# Substitutions in a minibinder against a DUF4145 domain-containing protein

The target was a DUF4145 domain-containing protein from Microbacteriaceae.

Target sequence: MKEGVASSDLPLEWYPRVGVAPTVDDVPVHIQRAAQEAYSSASVGNHMAAILMARTVIEASAKEKDILSGNLFTKINALKDASFIRPAIAEQAHEVRFAGNDMAHGDIDVAPDATDSEEILALMAEVLSEIFQGPARLERIRAKRNS

Starting binder: QIYPFKSKKDMKKYFKKLKKEAKKFEKKLPKNSKKRKEVESSIKALDLFFALNSEENFQIIAKYLKNLIKNA

The two are predicted to dock like this:
Amino acid sequence: MKEGVASSDLPLEWYPRVGVAPTVDDVPVHIQRAAQEAYSSASVGNHMAAILMARTVIEASAKEKDILSGNLFTKINALKDASFIRPAIAEQAHEVRFAGNDMAHGDIDVAPDATDSEEILALMAEVLSEIFQGPARLERIRAKRNS
Amino acid sequence: QIYPFKSKKDMKKYFKKLKKEAKKFEKKLPKNSKKRKEVESSIKALDLFFALNSEENFQIIAKYLKNLIKNA
Repeated sequence: MKEGVASSDLPLEWYPRVGVAPTVDDVPVHIQRAAQEAYSSASVGNHMAAILMARTVIEASAKEKDILSGNLFTKINALKDASFIRPAIAEQAHEVRFAGNDMAHGDIDVAPDATDSEEILALMAEVLSEIFQGPARLERIRAKRNS
Repeated sequence: QIYPFKSKKDMKKYFKKLKKEAKKFEKKLPKNSKKRKEVESSIKALDLFFALNSEENFQIIAKYLKNLIKNA
């Protein structure tokens, strides 16, 4: 077997814990930066910043789809109503919103932990995949067929 | 202390001052320490929230960062 697999395979302890996005390709640059910084913040233990950035990523995503007015609750529902995200993904976006609201209104003595940020960043990744990455992939497939 | 800024210009001025103080504090911390990385991460977060005009998130992280600096 490949026990003690040579240095060609990275050890698991070299990977950041959950929260490393494989890619944020096909996401507008300003949103991509926010998502990357969310992962970077979580990797150094700044879980509060990571969660706040995840909320910002969701809001910026709505704005990118020309949903410019209303609070984040309204924007997420508008994303769903406009069919940019399925209801299940809207539920995940609302969990990210709720976690961010806790940061804004909660006691700062009760800080989020690594599990909190890992879960919230995973939900953020699902939302980005649905709004941007899935549609971009589909467009590339269709463009190749029509070429 | 942190109330809605009167303008983006006032927010920028506050941010420049806070960043300068945070970087001075950061240099006093051991390299690769967890606290130094957290200060650096908070500065990057402030850069981002300022660029996105997200005043609420900016103020939350600014308060957090000021507390990190004060407790040193």

All structures and outcomes below are computed predictions, not laboratory measurements.

## 1. I60F

I60, in the binder's third helix, contacted target L52, M103 and A104. I60F was predicted to make the binder bind less well than the starting design. Phenylalanine kept L52 and A104 but lost M103, suggesting that a rigid ring fitted this surface less well than an aliphatic chain.

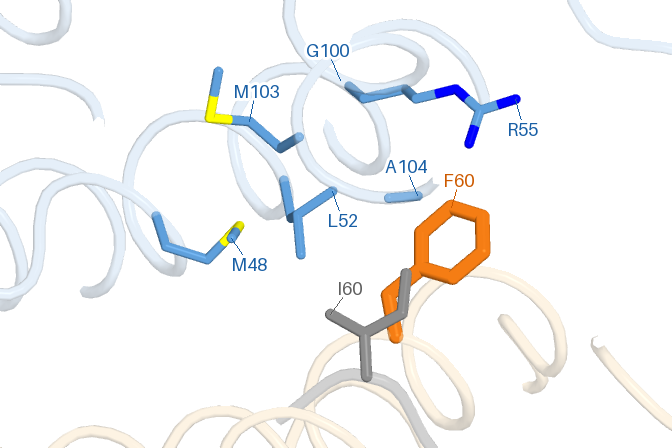
I60F near target L52, M103 and A104, with the old side chain in gray, the new one in orange and target residues in blue. These views use one predicted model apiece and draw its polar contacts as dashes; some don't hold up in repeat predictions, and the text doesn't count them.

## 2. F49Y

F49, in the second helix, rested against target L52 and M53. The F49Y variant underperformed the working design in the prediction. Tyrosine hydrogen-bonded to the M53 backbone but lost contact with target L52, as did binder N57. The hydroxyl probably disturbed nonpolar packing.

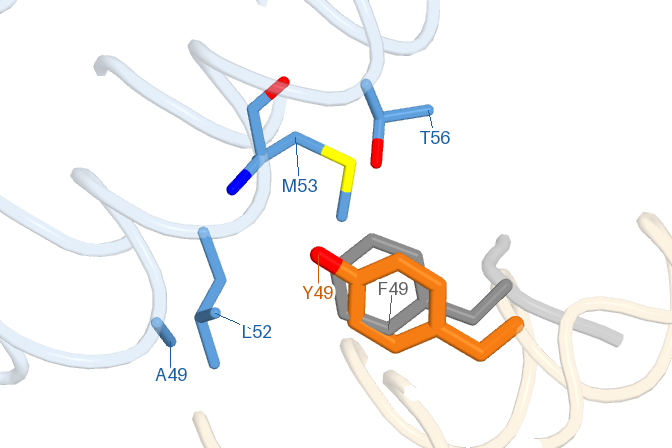
F49Y beside target L52 and M53.

## 3. E38H/N67H

E38, in the second helix, grazed target N46, while N67 had no steady target contact. With E38H/N67H, the modelled interaction gained greatly in strength, and this variant became the working design.

H38 lay against target G45 and N46 and hydrogen-bonded to the V44 and G45 backbone. Binder L48 reached target R33 and E37, and binder L52 reached target H30. H67 made no steady contact, so H38 was the likelier contributor, although this variant did not separate them.

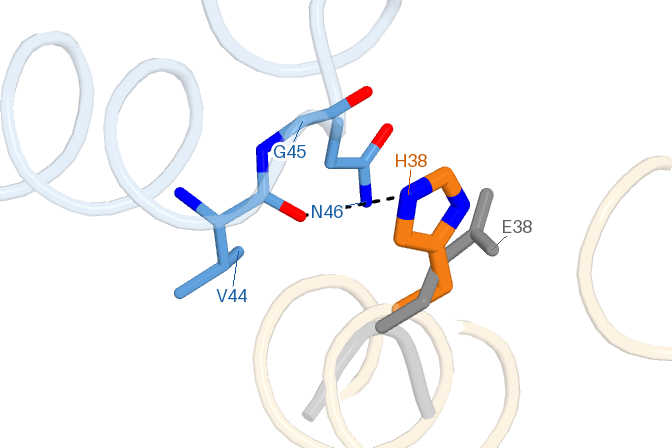
E38H beside target V44, G45 and N46.

## 4. H38R

Binder H38 engaged target V44, G45 and N46. H38R was predicted to reduce affinity. Arginine only skimmed these residues and lost the backbone hydrogen bonds, perhaps because its polar end lay too far out for so close a loop.

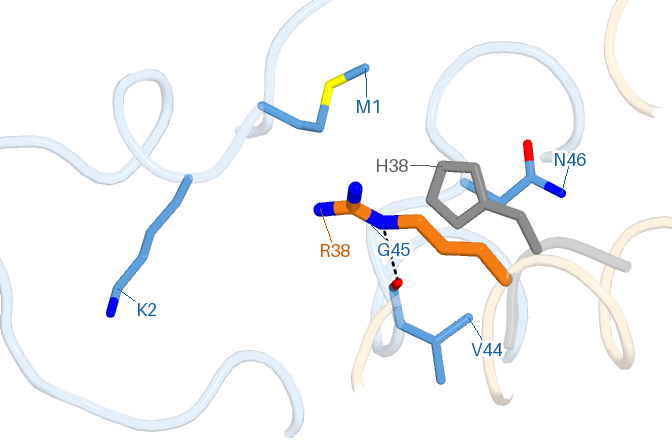
H38R near target V44, G45 and N46.

## 5. L52V/E56I

Binder L52 contacted target H30 and T56, and binder E56 formed a salt bridge with target R55. With L52V/E56I, binding was expected to stay about level, and the working design was retained.

Both new side chains made only marginal contact, and binder H38 exchanged its V44 and G45 hydrogen bonds for one to target N46. The contacts did not explain why these losses were tolerated.

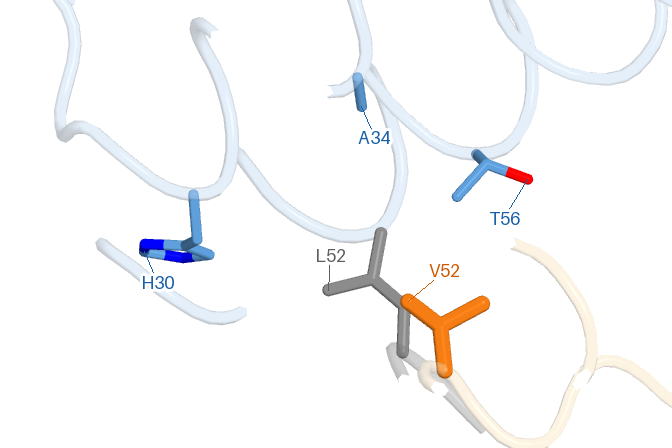
L52V near target H30 and T56.

## 6. H38V/N57D

H38 bonded to the target's V44 and G45 backbone, while N57, in the third helix, hydrogen-bonded to target T56 and the target L52 backbone. H38V/N57D made little difference to predicted binding and was not adopted.

Valine still touched G45 and N46 but made no hydrogen bonds, and aspartate formed a salt bridge with target R55. A loss at one position may have offset a gain at the other.

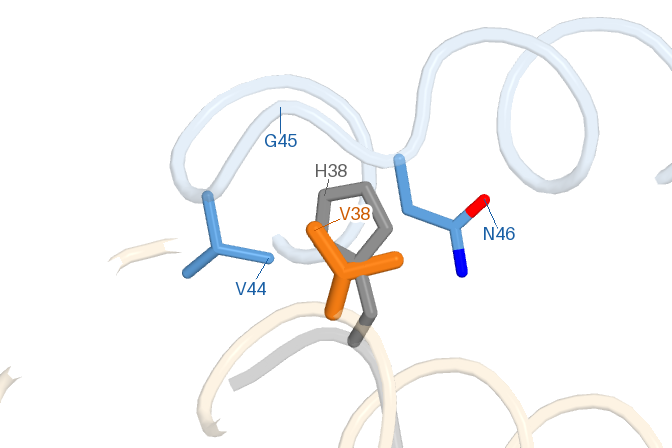
H38V beside target G45 and N46.

## 7. I61S

I61, in the third helix, sat against target M48, A49 and L52. The I61S variant was predicted to fall short of the working design. Serine only brushed M48 and L52, and binder H38 lost its V44 and G45 contacts. A small polar residue probably left this hydrophobic patch underfilled.

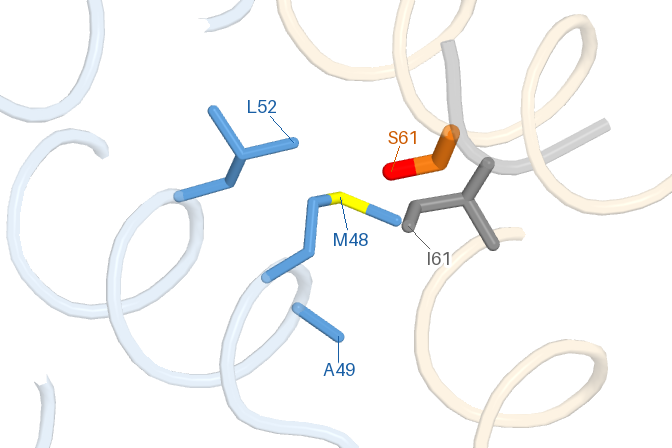
I61S facing target M48, A49 and L52.

## 8. I61V

The same isoleucine, spanning target M48, A49 and L52, was shortened by one carbon. The modelled interaction of I61V lost much of its strength. Valine reached only L52, again suggesting that the patch required isoleucine's reach. The contacts did not explain why the penalty was larger than for serine.

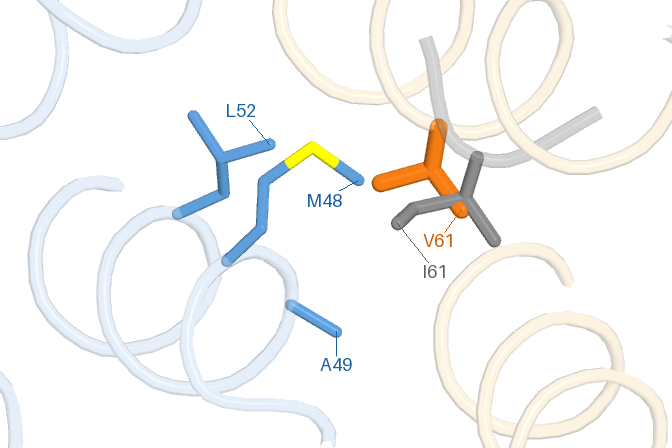
I61V facing target M48, A49 and L52.

## 9. S41Q

Binder S41, in the second helix, hydrogen-bonded to target S41 and N46. S41Q was computed to be strongly affinity-reducing. The binder adopted a different pose, with glutamine against target H47 and M48 and bonded to the M48 backbone. The original arrangement probably had no room for the longer side chain.

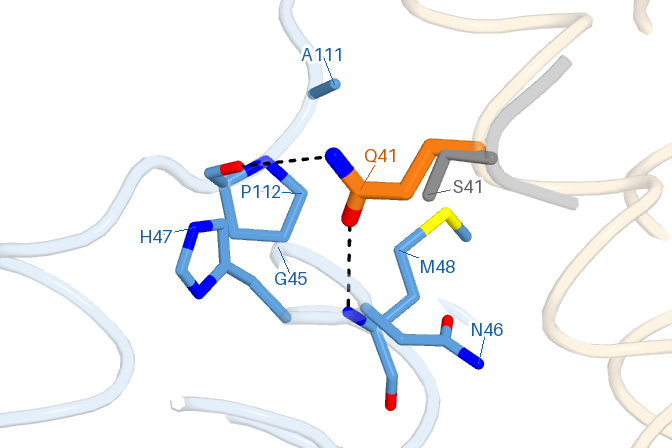
S41Q near target N46, H47 and M48, with the old binder laid onto the new pose.

## 10. K37Y

K37, in the second helix, lay along target V44. With K37Y, binding was expected to decrease sharply. Tyrosine kept V44 and added target W14, while binder L52 lost target H30. The ring may have shifted the helix, but the contacts did not account for so large a drop.

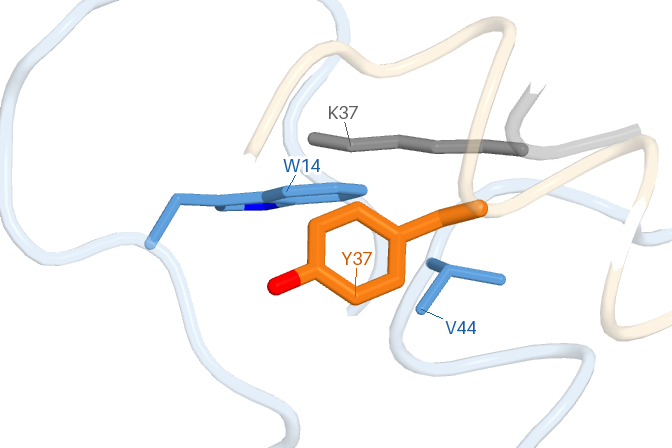
K37Y near target W14 and V44.

## 11. K44R

K44, in the second helix, touched target E37. K44R was predicted to make the binder bind better and was carried forward. Arginine added a salt bridge to E37 and a hydrogen bond to target S40. The charge was unchanged, so the gain probably came from the guanidinium group's ability to engage both partners.

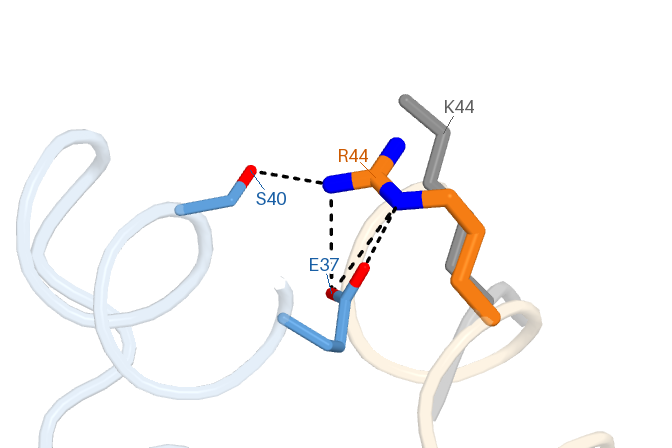
K44R beside target E37 and S40.

## 12. H38E

Binder H38 now contacted target G45 and N46 and hydrogen-bonded to the backbone from V44 to N46. The H38E variant was predicted to perform far below the working design.

Glutamate kept only a contact with N46, plausibly because a carboxylate cannot donate hydrogen bonds to backbone carbonyls. This reversion left H67 in place, supporting H38 as a major source of the gain in variant 3.

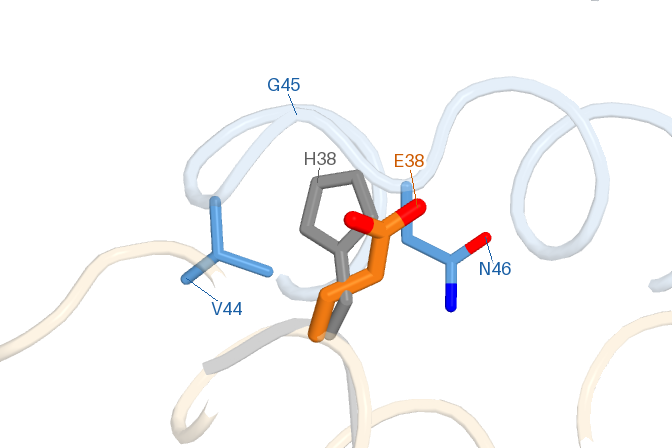
H38E beside target V44, G45 and N46.

## 13. Y64W

Y64, in the third helix, contacted target M48 and I108. The modelled interaction of Y64W was much weaker than that of the working design. Tryptophan kept both partners and reached target A111, but binder H38 lost V44 and G45 while gaining a bond to N46. The larger ring may have displaced the binder.

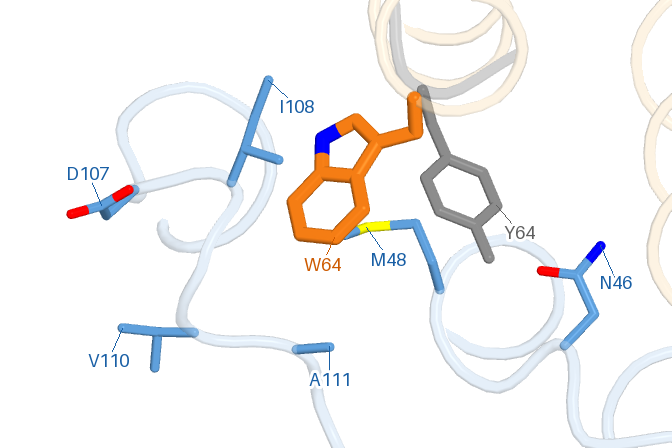
Y64W near target M48, I108 and A111.

## 14. K37R/A45L

K37 contacted target V44, and A45, also in the second helix, lay in slight contact with target E37, A49 and M53. K37R/A45L was predicted to lower affinity greatly.

Arginine came close to the like-charged target R17, leucine pressed against all three of alanine's neighbors, and binder R44 lost its bond to target S40. Repulsion, crowding or both could have been responsible.

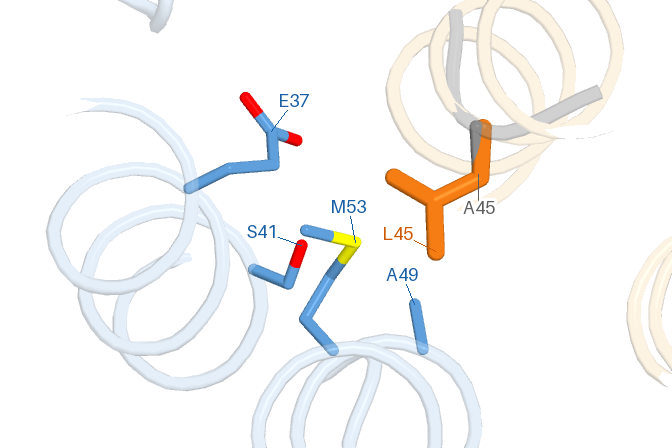
A45L among target E37, A49 and M53, with the old binder laid onto the new pose.

## 15. N57E

Binder N57 touched target L52 and hydrogen-bonded to its backbone and to target T56. With N57E, binding was expected to increase, and the variant became the working design.

Glutamate gave up those hydrogen bonds but kept the L52 contact and formed a salt bridge with target R55. Charge pairing probably outweighed the loss, consistent with aspartate having compensated for H38V in variant 6.

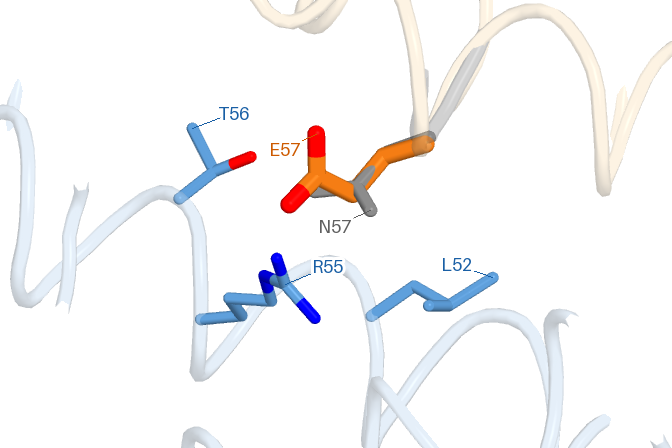
N57E near target L52, R55 and T56.

## 16. A45Q

Binder A45 made only glancing contact with target E37, A49 and M53. A45Q made predicted binding far worse. Glutamine met all three and hydrogen-bonded to target S41 and the A49 backbone, but binder I61 lost target M48 and binder K63 lost target I108. As with leucine, added bulk here may have wedged the surfaces apart.

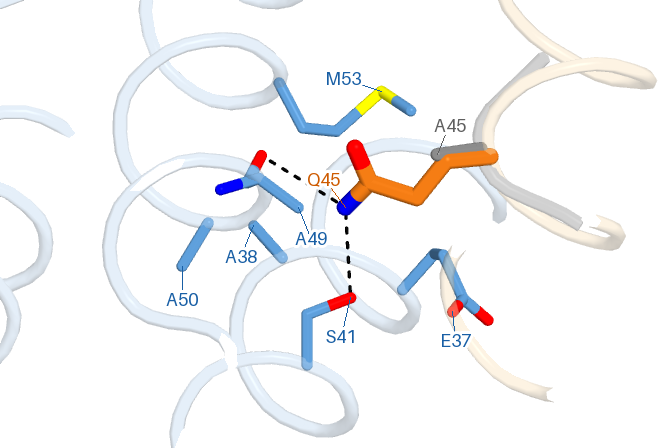
A45Q among target E37, S41, A49 and M53.

## 17. I60L

Binder I60 now contacted target L52 and A104. The I60L variant performed like the working design in the prediction and was not kept. Leucine retained both contacts, suggesting that this site accepted either aliphatic isomer more readily than phenylalanine.

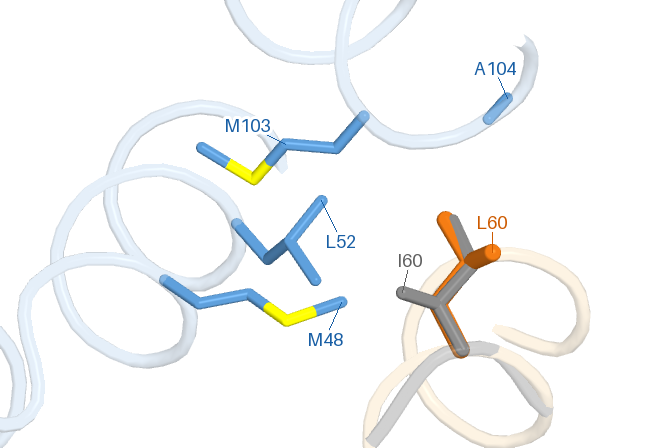
I60L near target L52 and A104.

## 18. N53D

N53, in the loop between the second and third helices, lay just within reach of target K63. N53D was computed to be essentially affinity-neutral and was not adopted. Aspartate remained in marginal contact, probably too loose for the opposite charges to help.

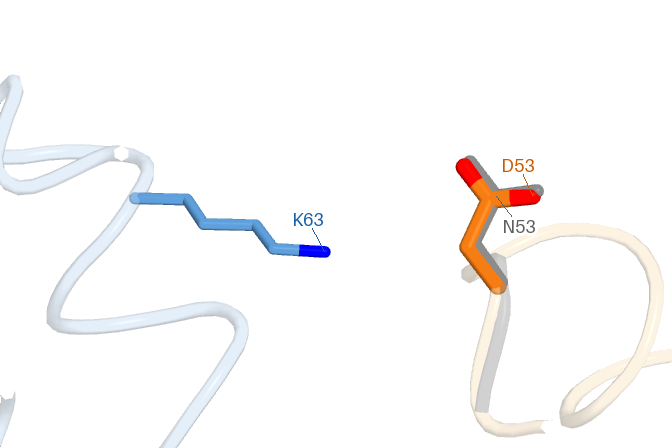
N53D near target K63.

## Final design and interface preferences

The best design was variant 15, carrying E38H/K44R/N57E/N67H. It had a confidently modelled interface and was predicted to bind far better than the starting design.

Final binder: QIYPFKSKKDMKKYFKKLKKEAKKFEKKLPKNSKKRKHVESSIRALDLFFALNSEEEFQIIAKYLKHLIKNA

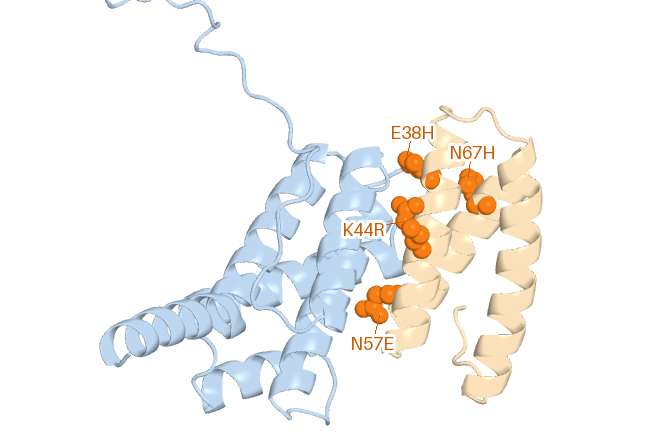
The final complex, with the target in pale blue, the binder in pale orange and the side chains that differ from the start as orange spheres.

The predictions favored a hydrophobic center over target M48, A49, L52 and M53, supplied by binder F49, I61, Y64 and isoleucine or leucine at position 60. Around it, they favored histidine at 38 to hydrogen-bond with the target's V44–N46 backbone, arginine at 44 for target E37 and S40, and glutamate at 57 for target R55. Small residues suited positions 41 and 45, and lysine remained the best choice tested at 37.

The predictions disfavored shortening I61, enlarging S41 or A45, placing arginine or glutamate at 38, and introducing tyrosine at 37 or 49, phenylalanine at 60 or tryptophan at 64. Several of these substitutions added local contacts yet weakened predicted binding, apparently by disturbing the fit elsewhere.